A nanobody against a PqqD family peptide chaperone

The chemical problem at this site is to cover nonpolar patches while satisfying the charged and polar groups between them. Helices present leucines and alanines beside a glutamine and a glutamate, a strand offers an arginine and open backbone, and a nearby loop is acidic. The target is the HPr-rel-A system PqqD family peptide chaperone from Burkholderiales, possibly a single domain of it. All structures and changes in binding here come from computation, and none has been observed experimentally.

Target sequence: MNRWQLTPGHDLRLRFWGESCVLHHRASNETHRLAAGAGQLLEHLRDAGPQTSEQLAAQFDDLAPHEAEALLEQLRPLLLVERCP

Starting nanobody, 124 residues: EVQLVESGGGLVRAGGSLRLSCAASLRSLYSFLGAAGWFRQDPGKEREFVAAISLGDGSTSYPDSVKGRFTISKDNARNAVYLQMNNLKPEDTAVYYCAVSYIWGRPESAYAYWGQGTQVTVSS

This is the structural model for those sequences.
Amino acid sequence: MNRWQLTPGHDLRLRFWGESCVLHHRASNETHRLAAGAGQLLEHLRDAGPQTSEQLAAQFDDLAPHEAEALLEQLRPLLLVERCP
Amino acid sequence: EVQLVESGGGLVRAGGSLRLSCAASLRSLYSFLGAAGWFRQDPGKEREFVAAISLGDGSTSYPDSVKGRFTISKDNARNAVYLQMNNLKPEDTAVYYCAVSYIWGRPESAYAYWGQGTQVTVSS
């Protein structure tokens, strides 16, 4: 199964404000604005370790597996997440 | 599957106004999506950024070419995004596209899902 994980050596700081999340990627010193649900998904990956898109979608009421996949694919070029080897 | 449907385009005289709407089929538009935006394209040209709104905090961004004339807004209850276009000029003639993204961004490469477009024509 194709699992996703946070990029190893990630040093993420997440701050939630209402329905928004601000993510600071300390390794790159970049800041990204996300929806709160996307931030919560990243926190789940941090806490639970590698997960498939199906497993991630099961954790959130309003997220289909293909939507989880699309979200993760958009985050991958930012070096925030990667597919597990 | 995410589907976005634009409406509200048409023919209008210079100086006139139009309001574009973008309806999304997503159940979770505001839980996981971070931004919505409008882009426009003339035939044979690159797609141009027109407006963006943060779906979380409602902050907006516009290029100088439309600032003060166009306003993007959202309606969470209707799962919709709008573009109010005032003081239209012939150079605003284009196909207008609605798009959504999981992250905030202005370039078209930041957007994950796109509508099929609606034609806006501004006559002299």

Numbering runs sequentially along each chain, with no antibody scheme. In the starting model, the binder's CDR1 sets Phe32 against target Gly37, Ala38, Phe60, Leu63 and Leu71. CDR2 meets target Arg33 through Asp57 and Ser59, and CDR3 stretches from that arginine to the helix bearing Gln74. Each round alters the incumbent, the best design so far, and is judged against it.

Round 1. The Ile103Leu variant is predicted to bind about as tightly as the incumbent. In CDR3, Ile103 rests against target Leu34 and Gln74. Leucine keeps both contacts and also reaches Leu75 and Leu78. This largely nonpolar patch seems to accept either isomer, and the wider reach brings no evident gain. Ile103 stays.

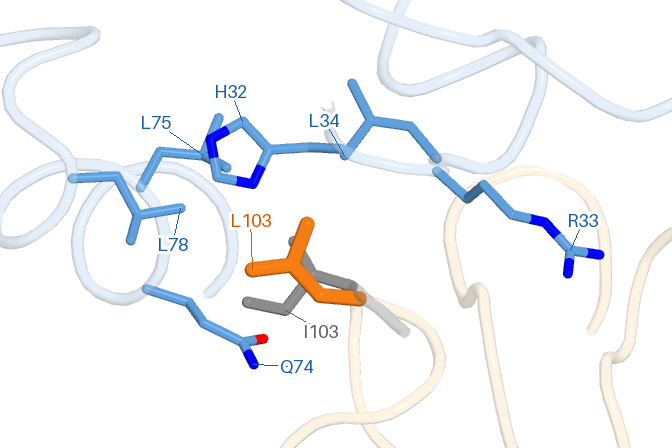
Ile103Leu near target Leu34, Gln74, Leu75 and Leu78, with the old side chain in gray, the new one in orange and target residues in blue. Throughout, dashed lines are the polar contacts of just the one model drawn; the discussion ignores those that don't recur across predictions.

Round 2. Tyr102Leu: a probable impairment of binding, by computation. This CDR3 tyrosine lies across target Ala70, Leu71 and Gln74, and it hydrogen-bonds to the backbone of Glu67 and, through its own backbone, to Gln74. The leucine variant yields no reliable bound arrangement. A branched aliphatic group may be a poor substitute for a flat ring on this helix face, and Tyr102 is retained.

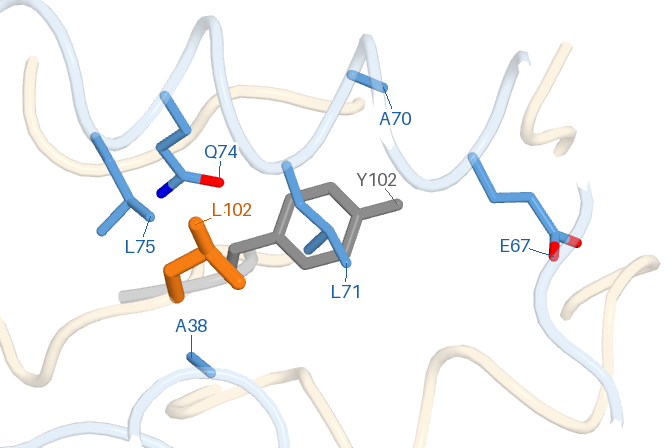
Tyr102Leu beside target Glu67, Ala70, Leu71 and Gln74.

Round 3. On this prediction, Ser28Leu + Gly56Lys would weaken binding. Ser28, in CDR1, touches target Asp62 and hydrogen-bonds to its backbone, while Gly56, in CDR2, only grazes target Glu19 and Ser20. The model cannot place the variant with confidence. Leucine removes a hydroxyl and lysine restricts a flexible backbone position, but their effects cannot be separated. Neither is kept.

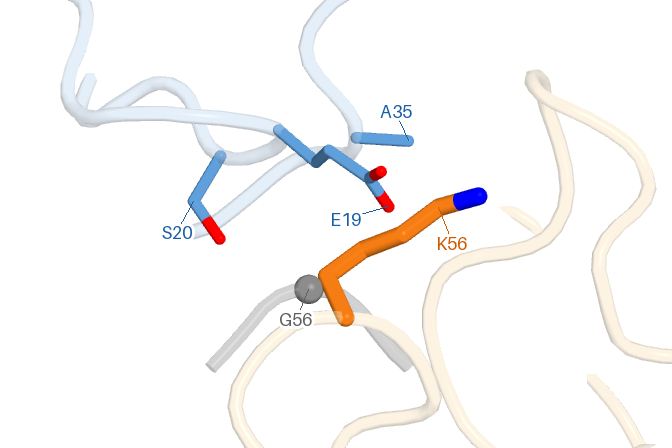
Gly56Lys with target Glu19, Ser20 and Ala35.

Round 4. In modelled binding, Leu33Phe + Ser54Phe outperforms the incumbent. Binder position 33, in CDR1, only brushes target Ala35 with either side chain. In CDR2, Ser54 has no consistent partner, whereas Phe54 settles against target Ser20, Arg33 and Leu34. Elsewhere, Ser28 loses its packing against Asp62, Phe32 leaves Ala38, and Tyr102 loses its bond to the Glu67 backbone. Covering the strand surface with a ring is a plausible source of the gain, though neither change is tested alone. Both enter the new incumbent.

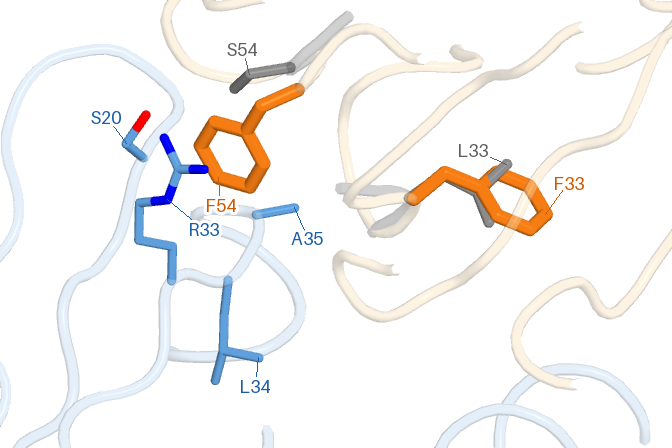
Leu33Phe + Ser54Phe with target Ser20, Arg33, Leu34 and Ala35.

Round 5. The computed call for Phe32His + Tyr102Glu is that binding is sharply down. In the incumbent, Phe32 contacts target Gly37, Phe60, Asp62, Leu63 and Leu71, and Tyr102 covers Ala70, Leu71 and Gln74. No dependable complex emerges for the variant. Both changes put more polar groups on mostly nonpolar surface, and the glutamate could also be repelled by target Glu67. The share of each is unknown, and both are dropped.

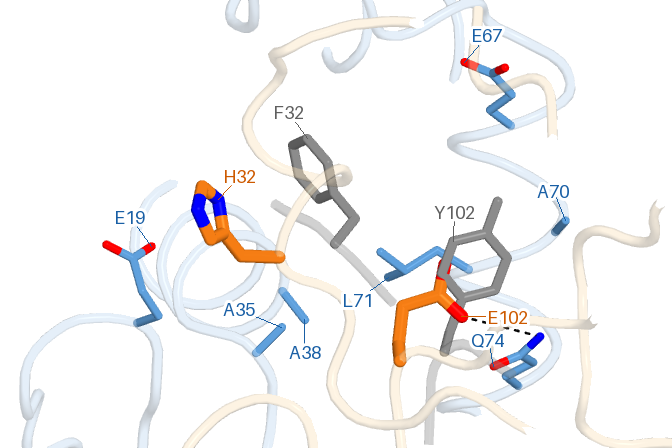
Phe32His + Tyr102Glu amid target Ala35, Ala38, Glu67, Ala70, Leu71 and Gln74.

Round 6. Checked in silico, Ser59Asp looks like a wash. The hydrogen bond from this CDR2 position to target Arg33 becomes a salt bridge. Ser28 also regains its packing against Asp62, and Tyr102 its bond to the Glu67 backbone. Binder Asp57 already pairs with the arginine, so a second carboxylate may do little more than repay the cost of shedding water. Ser59 stays.

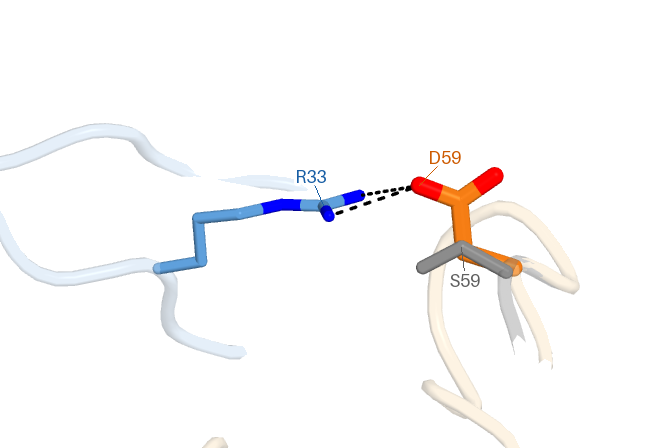
Ser59Asp next to target Arg33.

Round 7. The Ser101Pro variant is predicted to bind far less tightly than the incumbent. Ser101, in CDR3, hydrogen-bonds to target Gln74, and with proline the binder has no well-defined placement. Proline lacks both the hydroxyl and the backbone NH, and its ring could distort the stretch that presents binder residues 102 to 104. The serine remains.

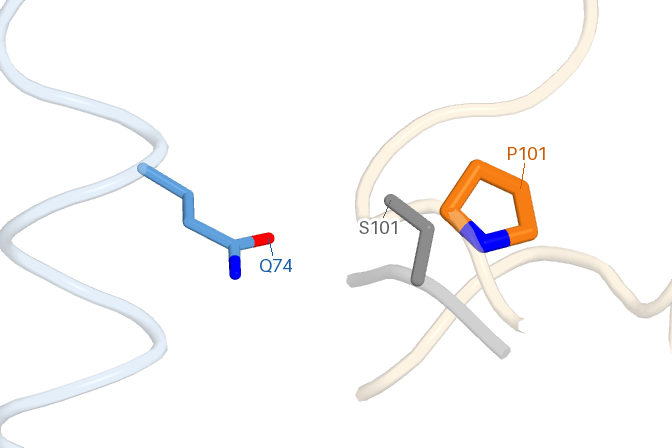
Ser101Pro next to target Gln74.

Round 8. Phe32Arg: a probable loss of affinity in the model. Arginine still touches target Asp62 and Leu63, hydrogen-bonds to the Asp62 backbone and forms a salt bridge with Glu67, but it gives up Gly37, Phe60 and Leu71. Binder Ser31 loses its backbone bond to Gly37, while CDR3 gains contacts along target Arg33 to Ala35. The new polar links apparently cannot make up for uncovering the nonpolar patch, so Phe32 is kept.

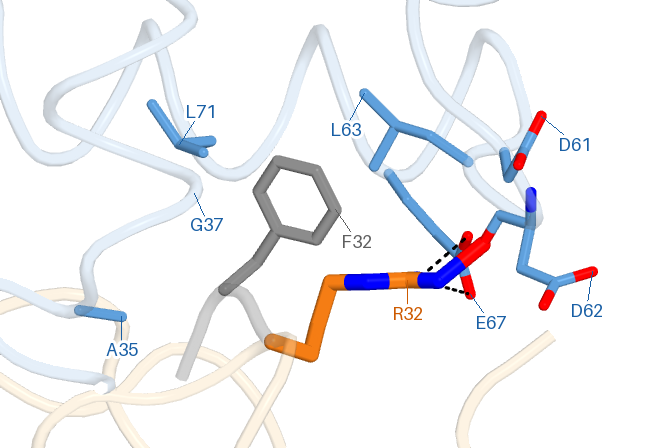
Phe32Arg among target Gly37, Asp62, Leu63, Glu67 and Leu71.

Round 9. As predicted here, Ser31Ile would make binding no different. This CDR1 residue holds target Gly37 by a bond between the two backbones, which isoleucine preserves while also leaning on Asp62. Binder Arg27 picks up contacts with Asp62, and Tyr30 with Glu19. These additions may be too peripheral to matter, and the incumbent stands.

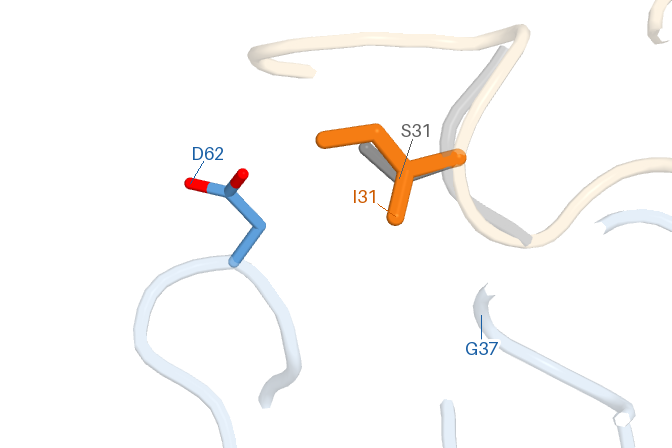
Ser31Ile with target Gly37 and Asp62.

Round 10. The Tyr102His variant's computed binding falls short of the incumbent's. Histidine keeps the contacts with target Leu71 and Gln74, including the backbone hydrogen bond, but no longer covers Ala70. Gains elsewhere, from Phe32 to target Ala38, Ile103 to Leu34 and Trp104 to the Arg33 backbone, do not compensate. A smaller, more polar ring probably suits this helix face less well. The change is set aside.

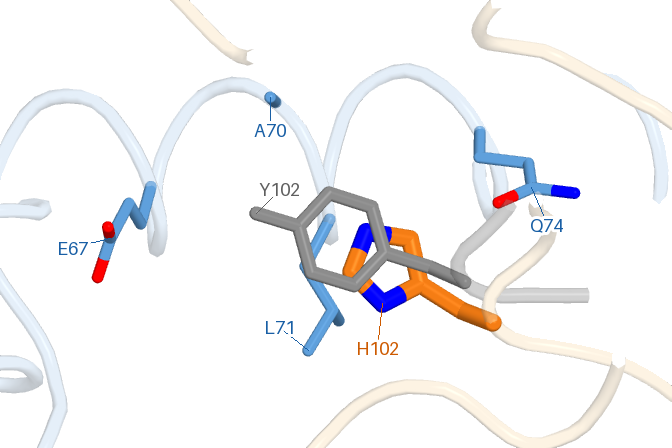
Tyr102His against target Glu67, Ala70, Leu71 and Gln74.

Round 11. For Tyr102Phe, the call is that predicted binding is up. Phenylalanine keeps target Ala70, Leu71 and the backbone bond to Gln74, and it adds packing against Glu67. Binder Ser28 now hydrogen-bonds to Glu67, Phe32 trades Leu71 for Ala38 and Leu41, and Ser59 releases Arg33. The tyrosine's bond to the Glu67 backbone has been absent from the incumbent since round 4, so the hydroxyl may be a burden. Together with the leucine and histidine results, this suggests a preference for a nonpolar aromatic ring. Phe102 joins the incumbent.

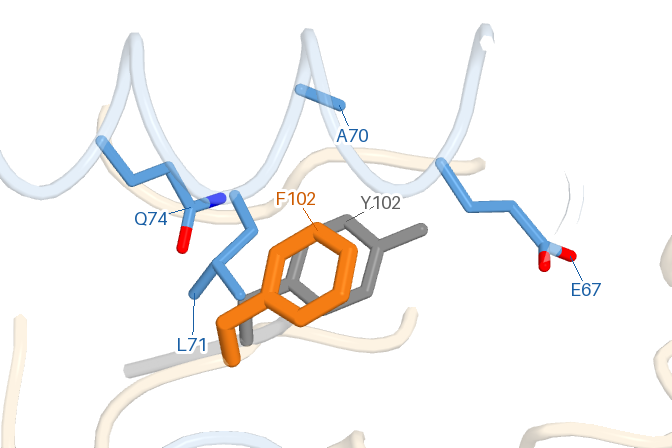
Tyr102Phe against target Glu67, Ala70, Leu71 and Gln74.

Round 12. Run in silico, Ser28Ile + Ile103Gly looks like a major downgrade. The incumbent's Ser28 bonds to target Glu67, and its Ile103 sits against Leu34, Gln74 and Leu75. The variant finds no trustworthy binding mode. Isoleucine cannot supply the serine's hydrogen bond, and glycine would leave a gap and loosen CDR3. Either could be responsible, and neither goes forward.

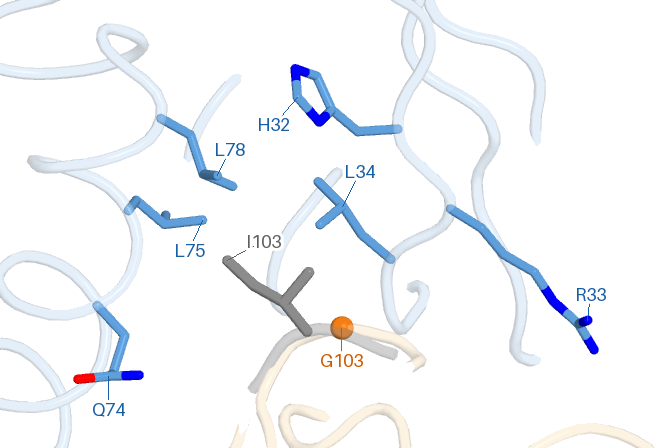
Ile103Gly near target Leu34, Gln74, Leu75 and Leu78.

Round 13. The Ser28Arg variant is expected to bind much less tightly than the incumbent. Arginine replaces the hydrogen bond to target Glu67 with a salt bridge, lies along Asp62 and bonds to its backbone. Binder Ser59 regains Arg33, but Phe102 loses Glu67, Ile103 loses Gln74, and Tyr113 loses a bond to the His66 backbone. Although the charge suits this acidic region, the long side chain seems to unsettle CDR3's fit along the helix. Ser28 stays.

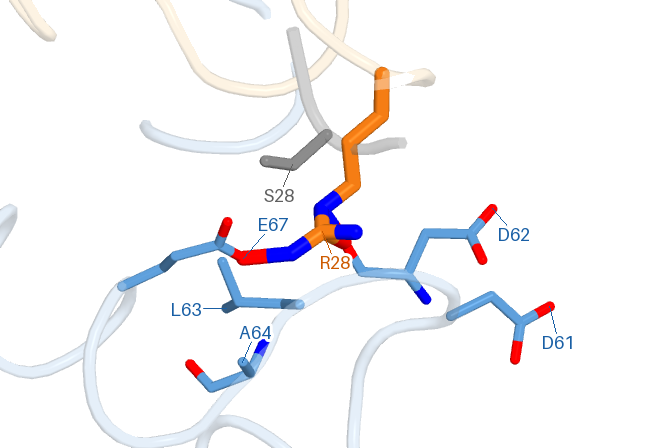
Ser28Arg with target Asp62, Leu63 and Glu67.

Round 14. Ser28Val: probably a severe impairment, according to the model. Valine touches target Asp62 but cannot hydrogen-bond to Glu67. Binder Ser31 loses a bond to Asp62, and again Phe102 parts from Glu67 and Ile103 from Gln74. New contacts from Glu1 to target His66, Leu26 to Glu67 and Ile103 to His32 do not offset this. Since arginine and valine both cost the same CDR3 contacts, the position appears to need a side chain that is both small and polar. The serine is retained.

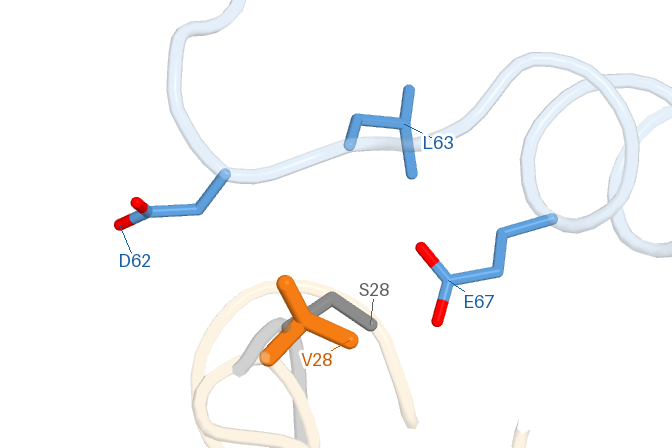
Ser28Val with target Asp62, Leu63 and Glu67.

Round 15. On this prediction, Ser31His would make binding weaker. Histidine keeps the backbone bond to target Gly37, contacts Ala36 and Gly37, and exchanges the serine's bond to Asp62 for bonds to Glu19 and Gln40. Binder Glu1, Ser28 and Ser59 gain contacts, but Ser28 loses Glu67 and Phe32 loses Ala38 and Leu41. Isoleucine is tolerated here in an earlier incumbent, so size alone is an unlikely cause; the new bonds may draw CDR1 out of position. The change is not adopted.

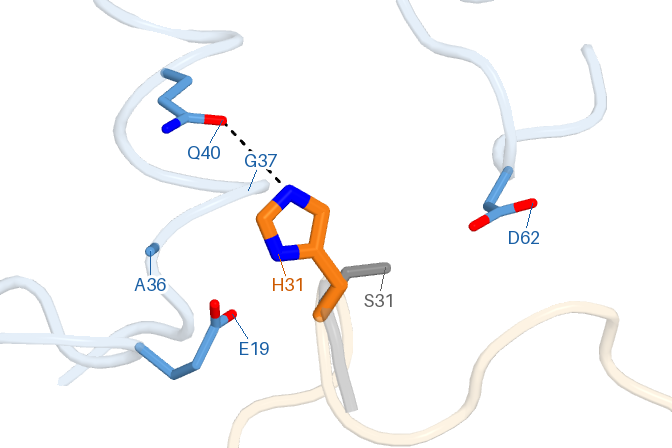
Ser31His among target Glu19, Ala36, Gly37, Gln40 and Asp62.

Round 16. In computed binding, Ser28Lys + Phe32Gln trails the incumbent by a wide margin. The pair removes the hydroxyl that meets target Glu67 and the ring that spans Gly37, Ala38, Leu41, Phe60, Asp62 and Leu63. The resulting complex is too uncertain to read. The outcome agrees with the single changes at both positions, though it cannot be divided between them. Both are discarded.

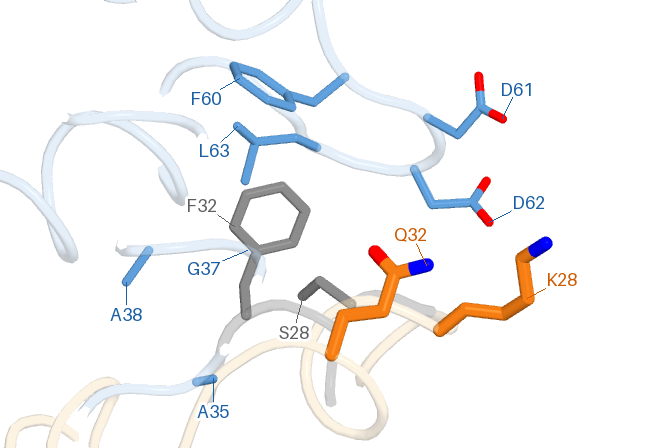
Ser28Lys + Phe32Gln near target Gly37, Ala38, Phe60, Asp62 and Leu63.

Round 17. The call for Ala110Glu is that modelled binding is strongly up. This CDR3 residue hydrogen-bonds to target Gln74 through its backbone both before and after, and the carboxylate shows no target partner. Elsewhere, binder Leu26 comes against Glu67, Ser28 against Leu63, and Tyr113 gains a hydrogen bond to His66. The glutamate might steady the loop, but the local contacts do not explain so large an effect. Glu110 is carried forward.

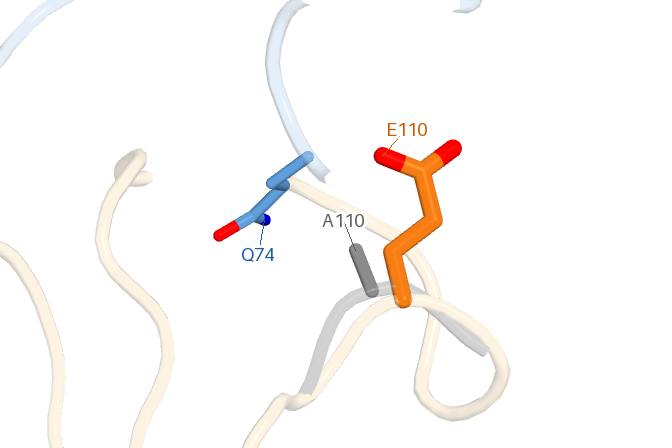
Ala110Glu next to target Gln74.

The best design overall carries Leu33Phe + Ser54Phe + Tyr102Phe + Ala110Glu. It is predicted to bind far better than the starting nanobody, and its interface is modelled with confidence.

Final sequence: EVQLVESGGGLVRAGGSLRLSCAASLRSLYSFFGAAGWFRQDPGKEREFVAAIFLGDGSTSYPDSVKGRFTISKDNARNAVYLQMNNLKPEDTAVYYCAVSFIWGRPESEYAYWGQGTQVTVSS

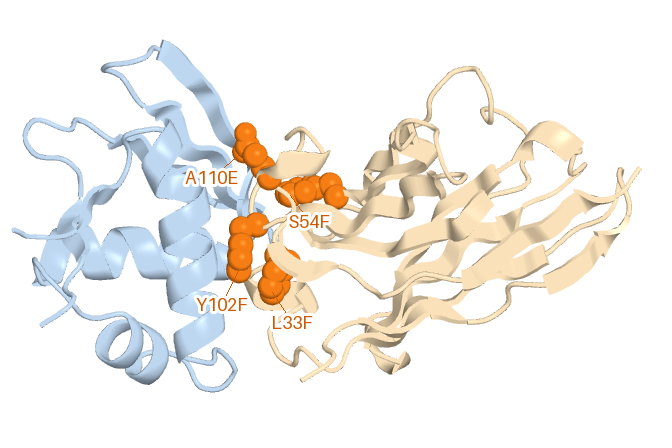
The whole final complex, with the target in pale blue, the binder in pale orange and side chains that differ from the start as orange spheres.

For this target, the predictions favor nonpolar rings held in place by well-positioned hydrogen bonds. Binder position 32 suits phenylalanine over target Ala38, Leu41, Phe60 and Leu63, and position 102 suits it along Glu67, Ala70, Leu71 and Gln74. Position 103 takes isoleucine or leucine against Leu34. Phe54 covers the strand surface around target Arg33, though its support comes only in combination with binder Phe33.

Among the polar positions, the predictions favor a small serine at 28 facing target Glu67, serine at 31 with its backbone bonded to Gly37, serine at 101 facing Gln74, and glutamate at 110, for reasons that remain unclear. Binder Asp57 and Trp104 hold target Arg33, and Tyr113 meets His66, but none of these is varied. The changes to avoid are larger residues at 28, histidine at 31, proline at 101, polar or charged groups at 32, and leucine or histidine at 102. Extra salt bridges bring no predicted gain, being neutral at 59 and accompanying weaker binding at 28 and 32.